# Side-chain replacements in a minibinder against a DSBA-like thioredoxin domain

The starting design was a helical minibinder of 93 residues, modelled against the loops and helices of a DSBA-like thioredoxin domain-containing protein from Actinomycetes. All structures and binding effects here were computed, and none was measured.

Target sequence: MDVICSWSYVGFTRFRRAADRARAEGRDVTTRFRPFELAPGAPTDGVPLLDAIRFAFGDHGVEATARVIPIAAAEGLVLNYEKGIATGTFDAHRLIAQADAQGLGEDMVERLFRAHFTDGLHVGDPDTLARLAAEVGVVWDGAAGTGELRAALDKVRDEGVRGVPMFAFAGGPTLTGAVGEGDLSAALAA

Starting binder sequence: MMSEEEFKKRFLKKVEKLREKFRKNGDGEKVESEFDFDDEIYEAIEEFRKVLEHFPDARERVLFYFFLIAIFTLDPELSEELKELIKEFLESQ

Computed backbone of the complex, before any changes:
Amino acid sequence: MDVICSWSYVGFTRFRRAADRARAEGRDVTTRFRPFELAPGAPTDGVPLLDAIRFAFGDHGVEATARVIPIAAAEGLVLNYEKGIATGTFDAHRLIAQADAQGLGEDMVERLFRAHFTDGLHVGDPDTLARLAAEVGVVWDGAAGTGELRAALDKVRDEGVRGVPMFAFAGGPTLTGAVGEGDLSAALAA
Amino acid sequence: MMSEEEFKKRFLKKVEKLREKFRKNGDGEKVESEFDFDDEIYEAIEEFRKVLEHFPDARERVLFYFFLIAIFTLDPELSEELKELIKEFLESQ
């Protein structure tokens, strides 16, 4: 997954709903979050997201990115592109890795998606990441885990991951893209 | 010796070519597309970080970086042209 990927946010939301239903039925569902950067190593200075889209794709590109908004709304998500900040996500992934090791990965990932897409917060900013970690209850070491994250990114690449979101089920299928909740529920049941 | 300004000018010509192709095809955000970056593209990304050291404007560094990624994701022909431009700039320094 990547924090700045709108389809990862949709897919995660569908997955968490399916997983919570399975947990309510007594199933033990555990998760691991593996990093993927859509813009590998991008700077974290930040620019308005619509400015970055318009720069790369013109006004037509701004209109085209709106296609995901009604799909996300069907899942109860508000994507505020007009507030978004285009940024690199390396440090956000370091935070997710530390949160995941503390059993708070799902909560941290949700908070980062919502921060970027709904709140319009700068998820590449160190002070913002520290505040979000505190909100979730994650013990965040902002100076640690750089080497470990580079190794994790390299491993995901070496395994041939070609797109996000991607869902790998232990002893089961691998599903790529923002798949439907029904397919995610079926994979959890297998 | 290629200046930062000449590099930006030539880079922006590739931006216009990508925008033209995008308008004709009507493609939206490429969210479920394949990200099949080979080793040469990853090397070019690392080389581009060196190019960015010559960009004093932080906003421009971010914008050009994201557009580099867009070209590498969407257009193999422009990707090859851009890799050559990056090498040409760095060799001229």

Binder helix 4 ran along the target loop from Ala39 to Val47 and reached target Phe55 and Phe57, with binder Arg59 and Arg61 forming salt bridges to target Asp51 and Asp45, respectively. Helix 1 brought binder Arg19 and Phe22 against target Phe57. In a binder loop, Phe35 and Asp36 met target Arg162.

## Design 1: p.Glu34Arg/p.Arg49Leu

The p.Glu34Arg/p.Arg49Leu variant was predicted to engage the target more strongly than the starting design did. Binder Glu34 had only grazed target Arg162, and Arg34 found no steady partner; position 49 brushed target Gly41 before and after. Binder Phe35 lost its backbone hydrogen bond with target Arg162. These contacts did not explain the gain, and neither replacement could be credited alone. Both were carried forward in the running best.

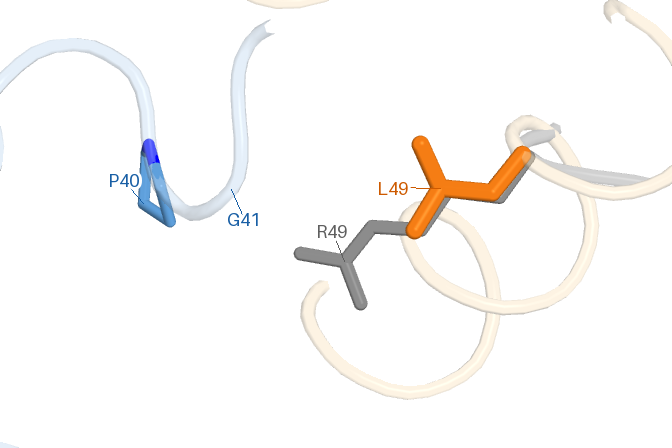
Binder p.Arg49Leu near target Pro40 and Gly41, with the old side chain gray, the new one orange and target residues blue. Dashes in these pictures mark polar contacts in a single prediction; the text follows the consensus of the predictions, so the two can differ.

## Design 2: p.Leu63Ala

For p.Leu63Ala, the prediction was a regression from the running best. In helix 4, binder Leu63 had rested against target Val47, Ala52 and Phe55. With alanine, the binder could not be placed reliably, perhaps because a methyl group was too short to fill that hydrophobic patch. Leu63 stayed.

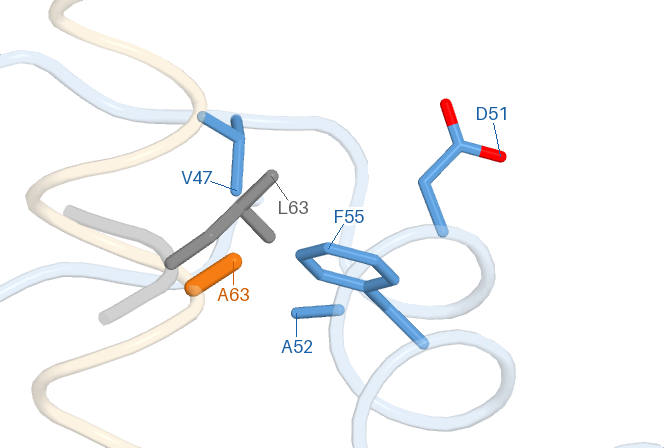
Binder p.Leu63Ala with target Val47, Asp51, Ala52 and Phe55.

## Design 3: p.Phe35Ile

Upon p.Phe35Ile, the complex was predicted to form about as readily as with the running best. Phe35, in the binder loop, had touched target Phe36, Leu38, Arg162 and Gly163; isoleucine traded Leu38 for Val164 and kept the rest. The aromatic ring appeared dispensable, but the replacement was not adopted.

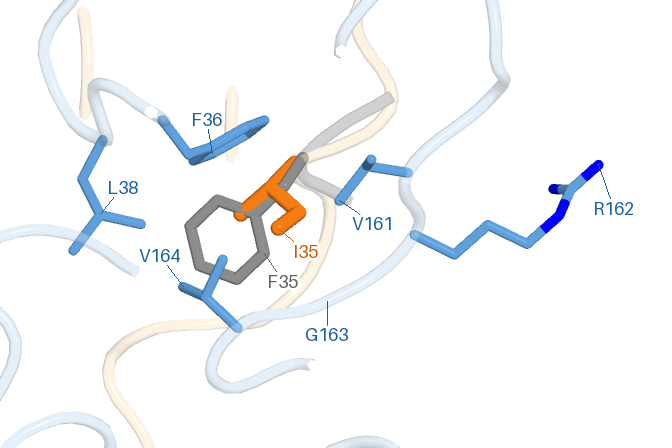
Binder p.Phe35Ile with target Phe36, Leu38 and Val161 through Val164.

## Design 4: p.Arg59Val

With p.Arg59Val, predicted affinity worsened sharply against the running best. Binder Arg59, in helix 4, had lain along target Val47 and paired with target Asp51. Valine offered neither the reach nor the charge for that salt bridge, a likely reason why no dependable bound arrangement emerged. Arg59 was kept.

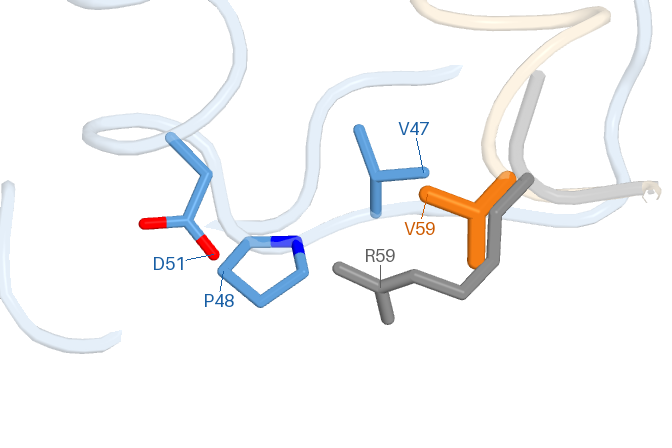
Binder p.Arg59Val beside target Val47, Pro48 and Asp51.

## Design 5: p.Phe35Gly

The p.Phe35Gly variant showed better predicted binding than the running best. The binder loop gave up its side-chain packing on target Phe36, Leu38, Arg162 and Gly163 but regained the backbone hydrogen bond with Arg162. Binder Glu32 also gained a hydrogen bond to target Ser6, while binder Tyr65 stopped packing against target Pro40. Glycine's conformational freedom may have let the backbones pair in a way that phenylalanine and isoleucine did not favor in this background. This design became the running best.

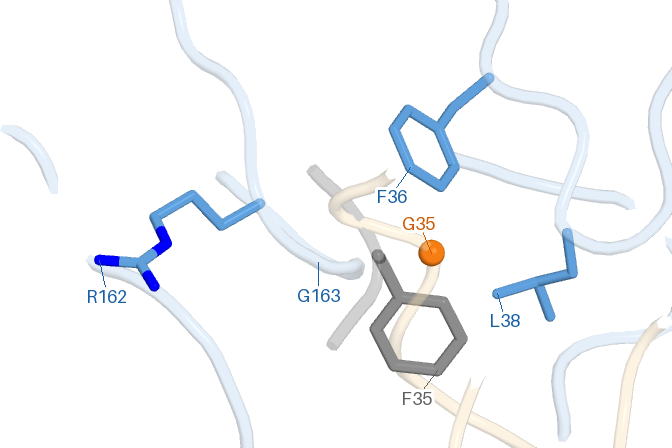
Binder p.Phe35Gly with target Phe36, Leu38, Arg162 and Gly163.

## Design 6: p.Tyr65Phe

The p.Tyr65Phe variant was predicted to engage the target about as strongly as the running best did. Binder Tyr65, in helix 4, had covered target Ala39, Gly41, Ala42 and Pro43 and hydrogen-bonded to the Pro40 backbone. Phenylalanine kept that coverage and exchanged the bond for packing on Pro40. Elsewhere, binder Leu18, Phe22 and Glu32 lost their respective links to target Phe57, Ala64 and Ser6. The ring seemed to matter more than its hydroxyl. Tyr65 remained.

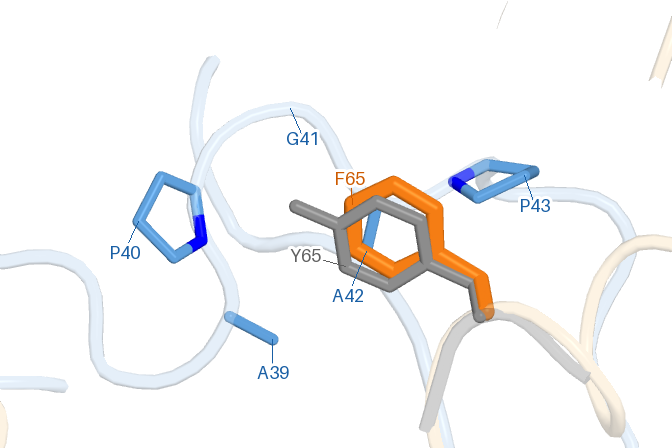
Binder p.Tyr65Phe against target Ala39 through Pro43.

## Design 7: p.Ser33Thr/p.Tyr42Arg

The pair p.Ser33Thr/p.Tyr42Arg was a predicted regression from the running best. In helix 2, binder Thr33 preserved serine's backbone hydrogen bond with target Val164 and added contact with target Leu38. In helix 3, binder Tyr42 had leaned on target Pro40 and Arg157; Arg42 kept only Arg157, bringing positive charges together. Binder Ile45 also lost target Pro40. Repulsion and lost packing were plausible causes, although neither replacement was tested alone. Both were dropped.

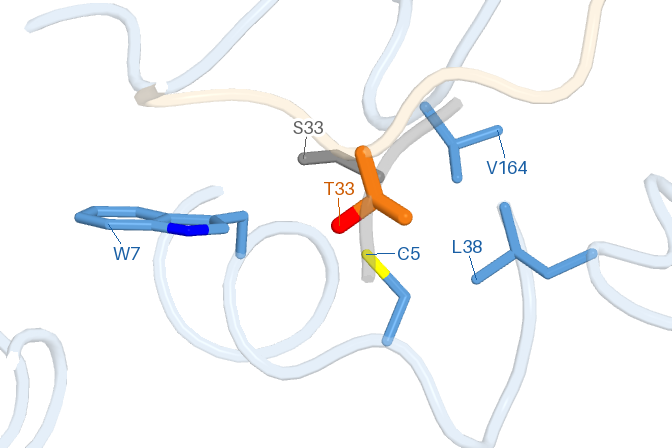
Binder p.Ser33Thr with target Cys5, Trp7, Leu38 and Val164.

## Design 8: p.Phe22Leu

Upon p.Phe22Leu, the modelled complex formed less readily than with the running best. From helix 1, binder Phe22 had spanned target Phe57, His60, Gly61 and Ala64, whereas leucine reached only Phe57. This helical surface apparently suited a broad, flat ring better than a smaller branched group. Phe22 was retained.

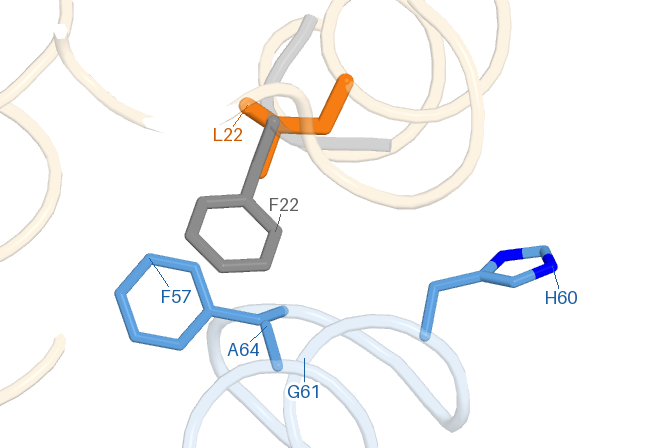
Binder p.Phe22Leu with target Phe57, His60, Gly61 and Ala64.

## Design 9: p.Phe66Trp

After p.Phe66Trp, computed affinity fell far below that of the running best. Binder Phe66, in helix 4, had nestled among target Ala39, Ala42, Ala86 and Thr87. Tryptophan kept Ala39 and Ala86, lost the others and reached Ala52.

Binder Val31, Val62 and Tyr65 gained contacts, but in helix 1, Val15 lost target Ala56, and Leu18 and Arg19 lost target Phe57. The larger ring probably fitted the site poorly and shifted the binder. Phe66 stayed.

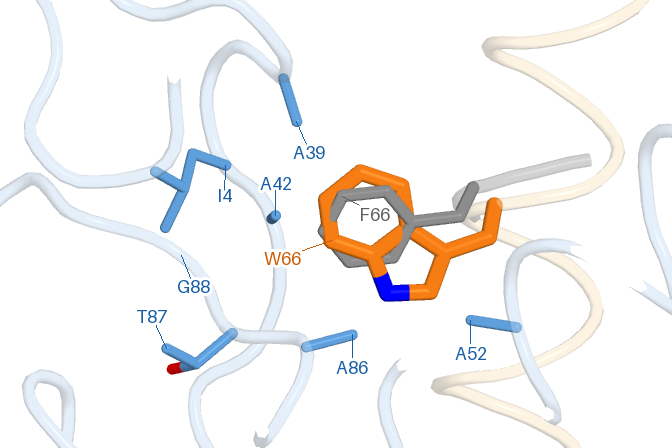
Binder p.Phe66Trp among target residues including Ala39, Ala42, Ala52, Ala86 and Thr87.

## Design 10: p.Glu32Ser

The p.Glu32Ser variant showed poorer predicted binding than the running best. Binder Glu32, in helix 2, had hydrogen-bonded to target Ser6 and Tyr81. Serine made no lasting contact, presumably for lack of reach, and the backbone bond between binder Gly35 and target Arg162 disappeared as well. Glu32 was kept.

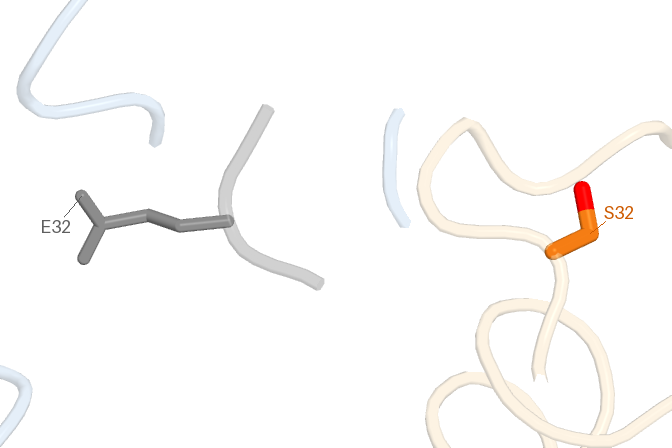
Binder p.Glu32Ser, with the old binder laid onto the new pose and no target residue near enough to draw.

## Design 11: p.Glu32Pro

The p.Glu32Pro variant was expected to engage the target less strongly than the running best did. Like serine, proline lost the bonds to target Ser6 and Tyr81, along with that between binder Gly35 and target Arg162. Proline may also have strained helix 2, but the shared losses pointed to the missing glutamate side chain. The replacement was set aside.

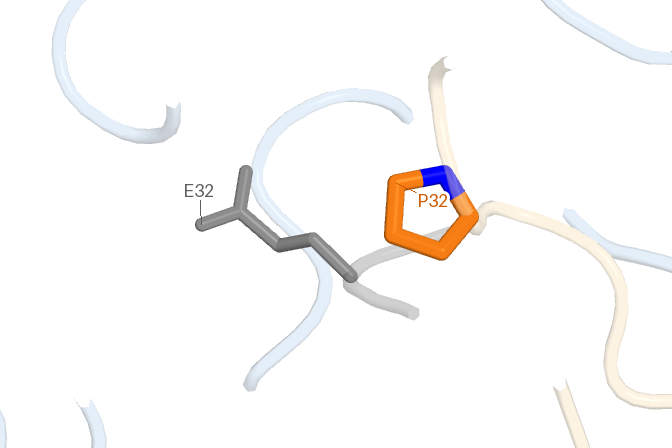
Binder p.Glu32Pro, with the old binder overlaid on the new pose and no target residue close enough to show.

## Design 12: p.Arg19Glu

For p.Arg19Glu, the computed result was a large regression from the running best. Binder Arg19, in helix 1, had hydrogen-bonded to the backbone of target Phe55 and rested on target Phe57. Glutamate merely skimmed target Ala56 and Gly58. Shorter and unable to donate a hydrogen bond to a backbone carbonyl, it probably left the helix poorly anchored. Arg19 remained.

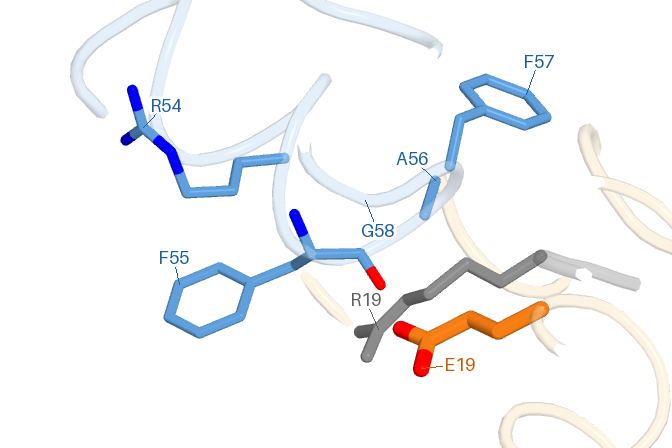
Binder p.Arg19Glu beside target Arg54 through Gly58.

## Design 13: p.Ala58Thr

Upon p.Ala58Thr, the complex was predicted to form less readily than with the running best. Both residues touched target Asp45 from helix 4, but with threonine, binder Arg61 lost its salt bridge to Asp45 and binder Gly35 lost its backbone bond with target Arg162. The branched side chain may have disturbed a close fit. Ala58 stayed.

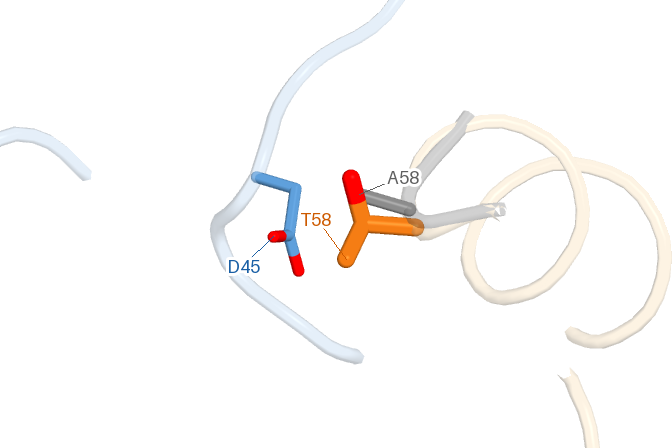
Binder p.Ala58Thr next to target Asp45.

## Design 14: p.Arg59Trp

With p.Arg59Trp, predicted affinity worsened greatly relative to the running best, and the binder's placement became uncertain. Tryptophan offered hydrophobic surface for target Val47 but no charge for target Asp51. Since both small and large uncharged residues fared badly, the salt bridge was probably important. Binder Arg59 was retained.

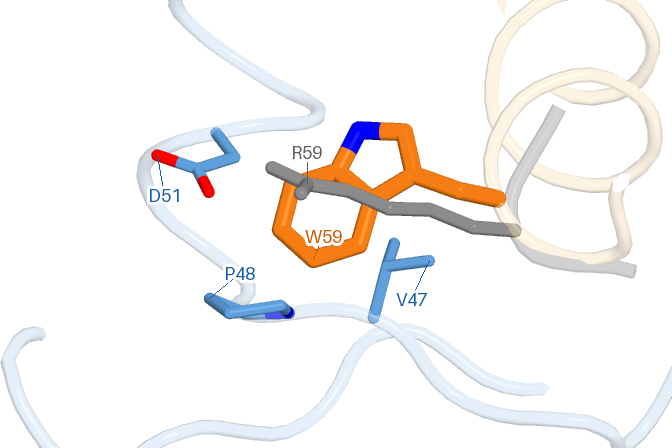
Binder p.Arg59Trp with target Val47, Pro48 and Asp51.

## Design 15: p.Arg19Ala

The p.Arg19Ala variant showed far poorer predicted binding than the running best and yielded no trustworthy model of the complex. Alanine removed the side chain that had reached target Phe55 and Phe57 without adding a negative charge. Losing those contacts therefore seemed sufficient to explain the glutamate result too. Binder Arg19 was kept.

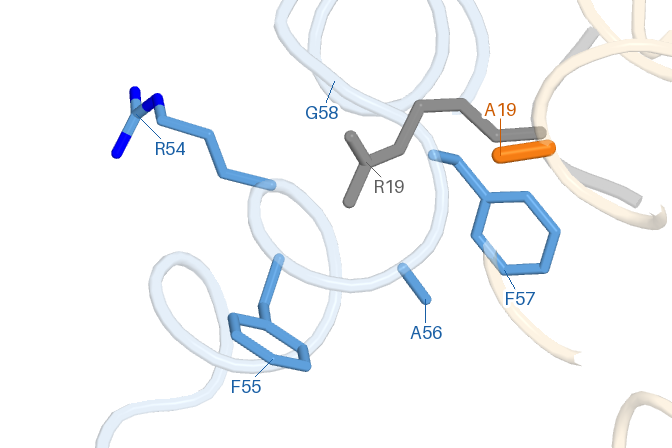
Binder p.Arg19Ala with target Arg54 through Gly58.

## Design 16: p.Val62Tyr

The p.Val62Tyr variant was predicted to engage the target much less strongly than the running best did. Binder Val62, in helix 4, had sat against target Asp45 and Val47. With tyrosine, no reliable placement was found, possibly because the ring needed more room than the target loop allowed. Val62 remained.

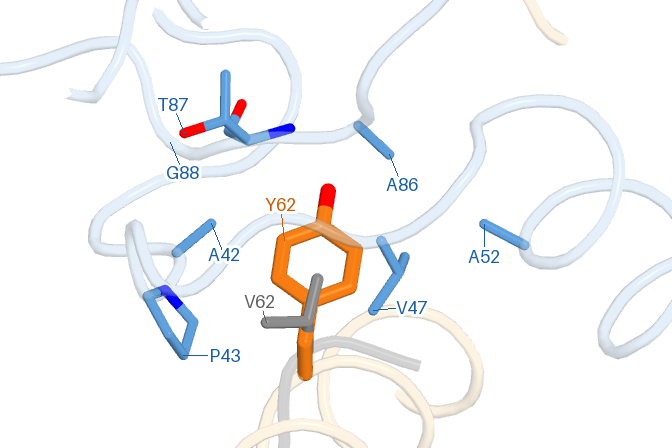
Binder p.Val62Tyr among target residues including Ala42, Pro43, Val47, Ala52 and Thr87.

## Design 17: p.Arg19Met/p.Tyr42Ile

The pair p.Arg19Met/p.Tyr42Ile was a large predicted regression from the running best, leaving the bound arrangement unresolved. Methionine could not reproduce binder Arg19's hydrogen bond to target Phe55, and isoleucine lacked the ring with which binder Tyr42 had met target Pro40 and Arg157. The earlier Arg19 variants made that position a likely contributor, but the effects were not separated. Neither replacement was kept.

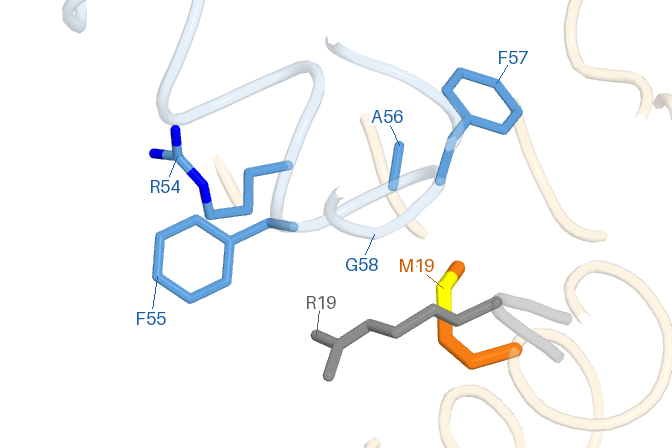
Binder p.Arg19Met near target Arg54 through Gly58.

## Design 18: p.Phe67Ala

Upon p.Phe67Ala, the complex was predicted to form far more readily than with the running best. Binder Phe67, in helix 4, had contacted target Phe55 and Ala56; alanine kept only Phe55. New packing appeared elsewhere, however: binder Arg19 on target Gly58, binder Val31 on target Phe57, and binder Phe64 on target Phe55. The ring may have acted as a wedge whose removal let other residues settle closer. The replacement was carried forward.

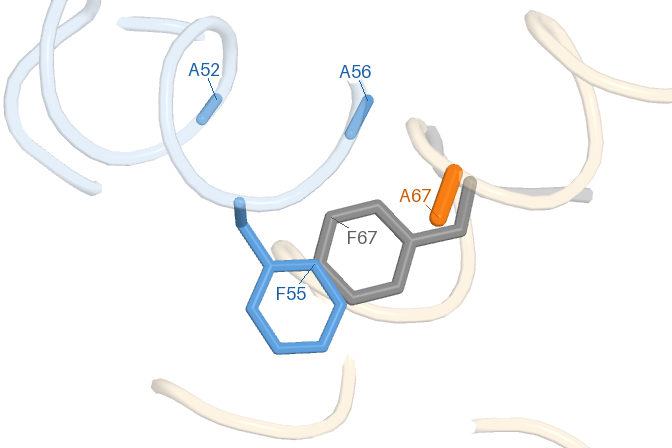
Binder p.Phe67Ala with target Ala52, Phe55 and Ala56.

## Final design: p.Glu34Arg/p.Phe35Gly/p.Arg49Leu/p.Phe67Ala

Design 18 was the best overall, with a confidently modelled interface and far better predicted binding than the start.

Final binder sequence: MMSEEEFKKRFLKKVEKLREKFRKNGDGEKVESRGDFDDEIYEAIEEFLKVLEHFPDARERVLFYFALIAIFTLDPELSEELKELIKEFLESQ

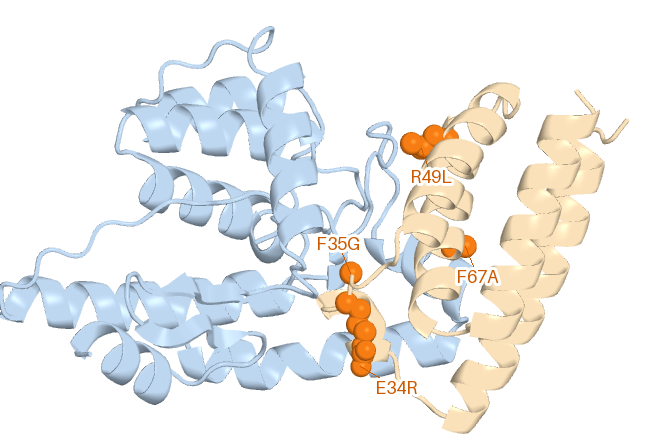
The whole final complex, with the target pale blue, the binder pale orange and side chains differing from the start as orange spheres.

## What the predictions favored

The predictions favored arginine at binder position 19, reaching the target Phe55 backbone, and at 59, pairing with target Asp51. Every design that replaced either fared far worse. They also favored hydrophobic side chains matched to their sites: binder Phe22 across target Phe57 to Ala64, compact Val62 against target Val47, Leu63 on target Ala52 and Phe55, and Phe66 beside target Ala39 and Ala86. Tyrosine and phenylalanine served about equally at binder position 65.

Small residues were preferred at binder positions 35, 58 and 67, where extra bulk seemed to cost contacts elsewhere. Glutamate outperformed serine and proline at 32, although its hydrogen bonds, like that of Gly35, were not among the final model's steady contacts.

The predictions argued against enlarging binder positions 58, 62 or 66, shrinking 22 or 63 and, more tentatively, placing a positive charge beside target Arg157. The favored binder kept both arginine anchors and covered the target's hydrophobic patches without overfilling them.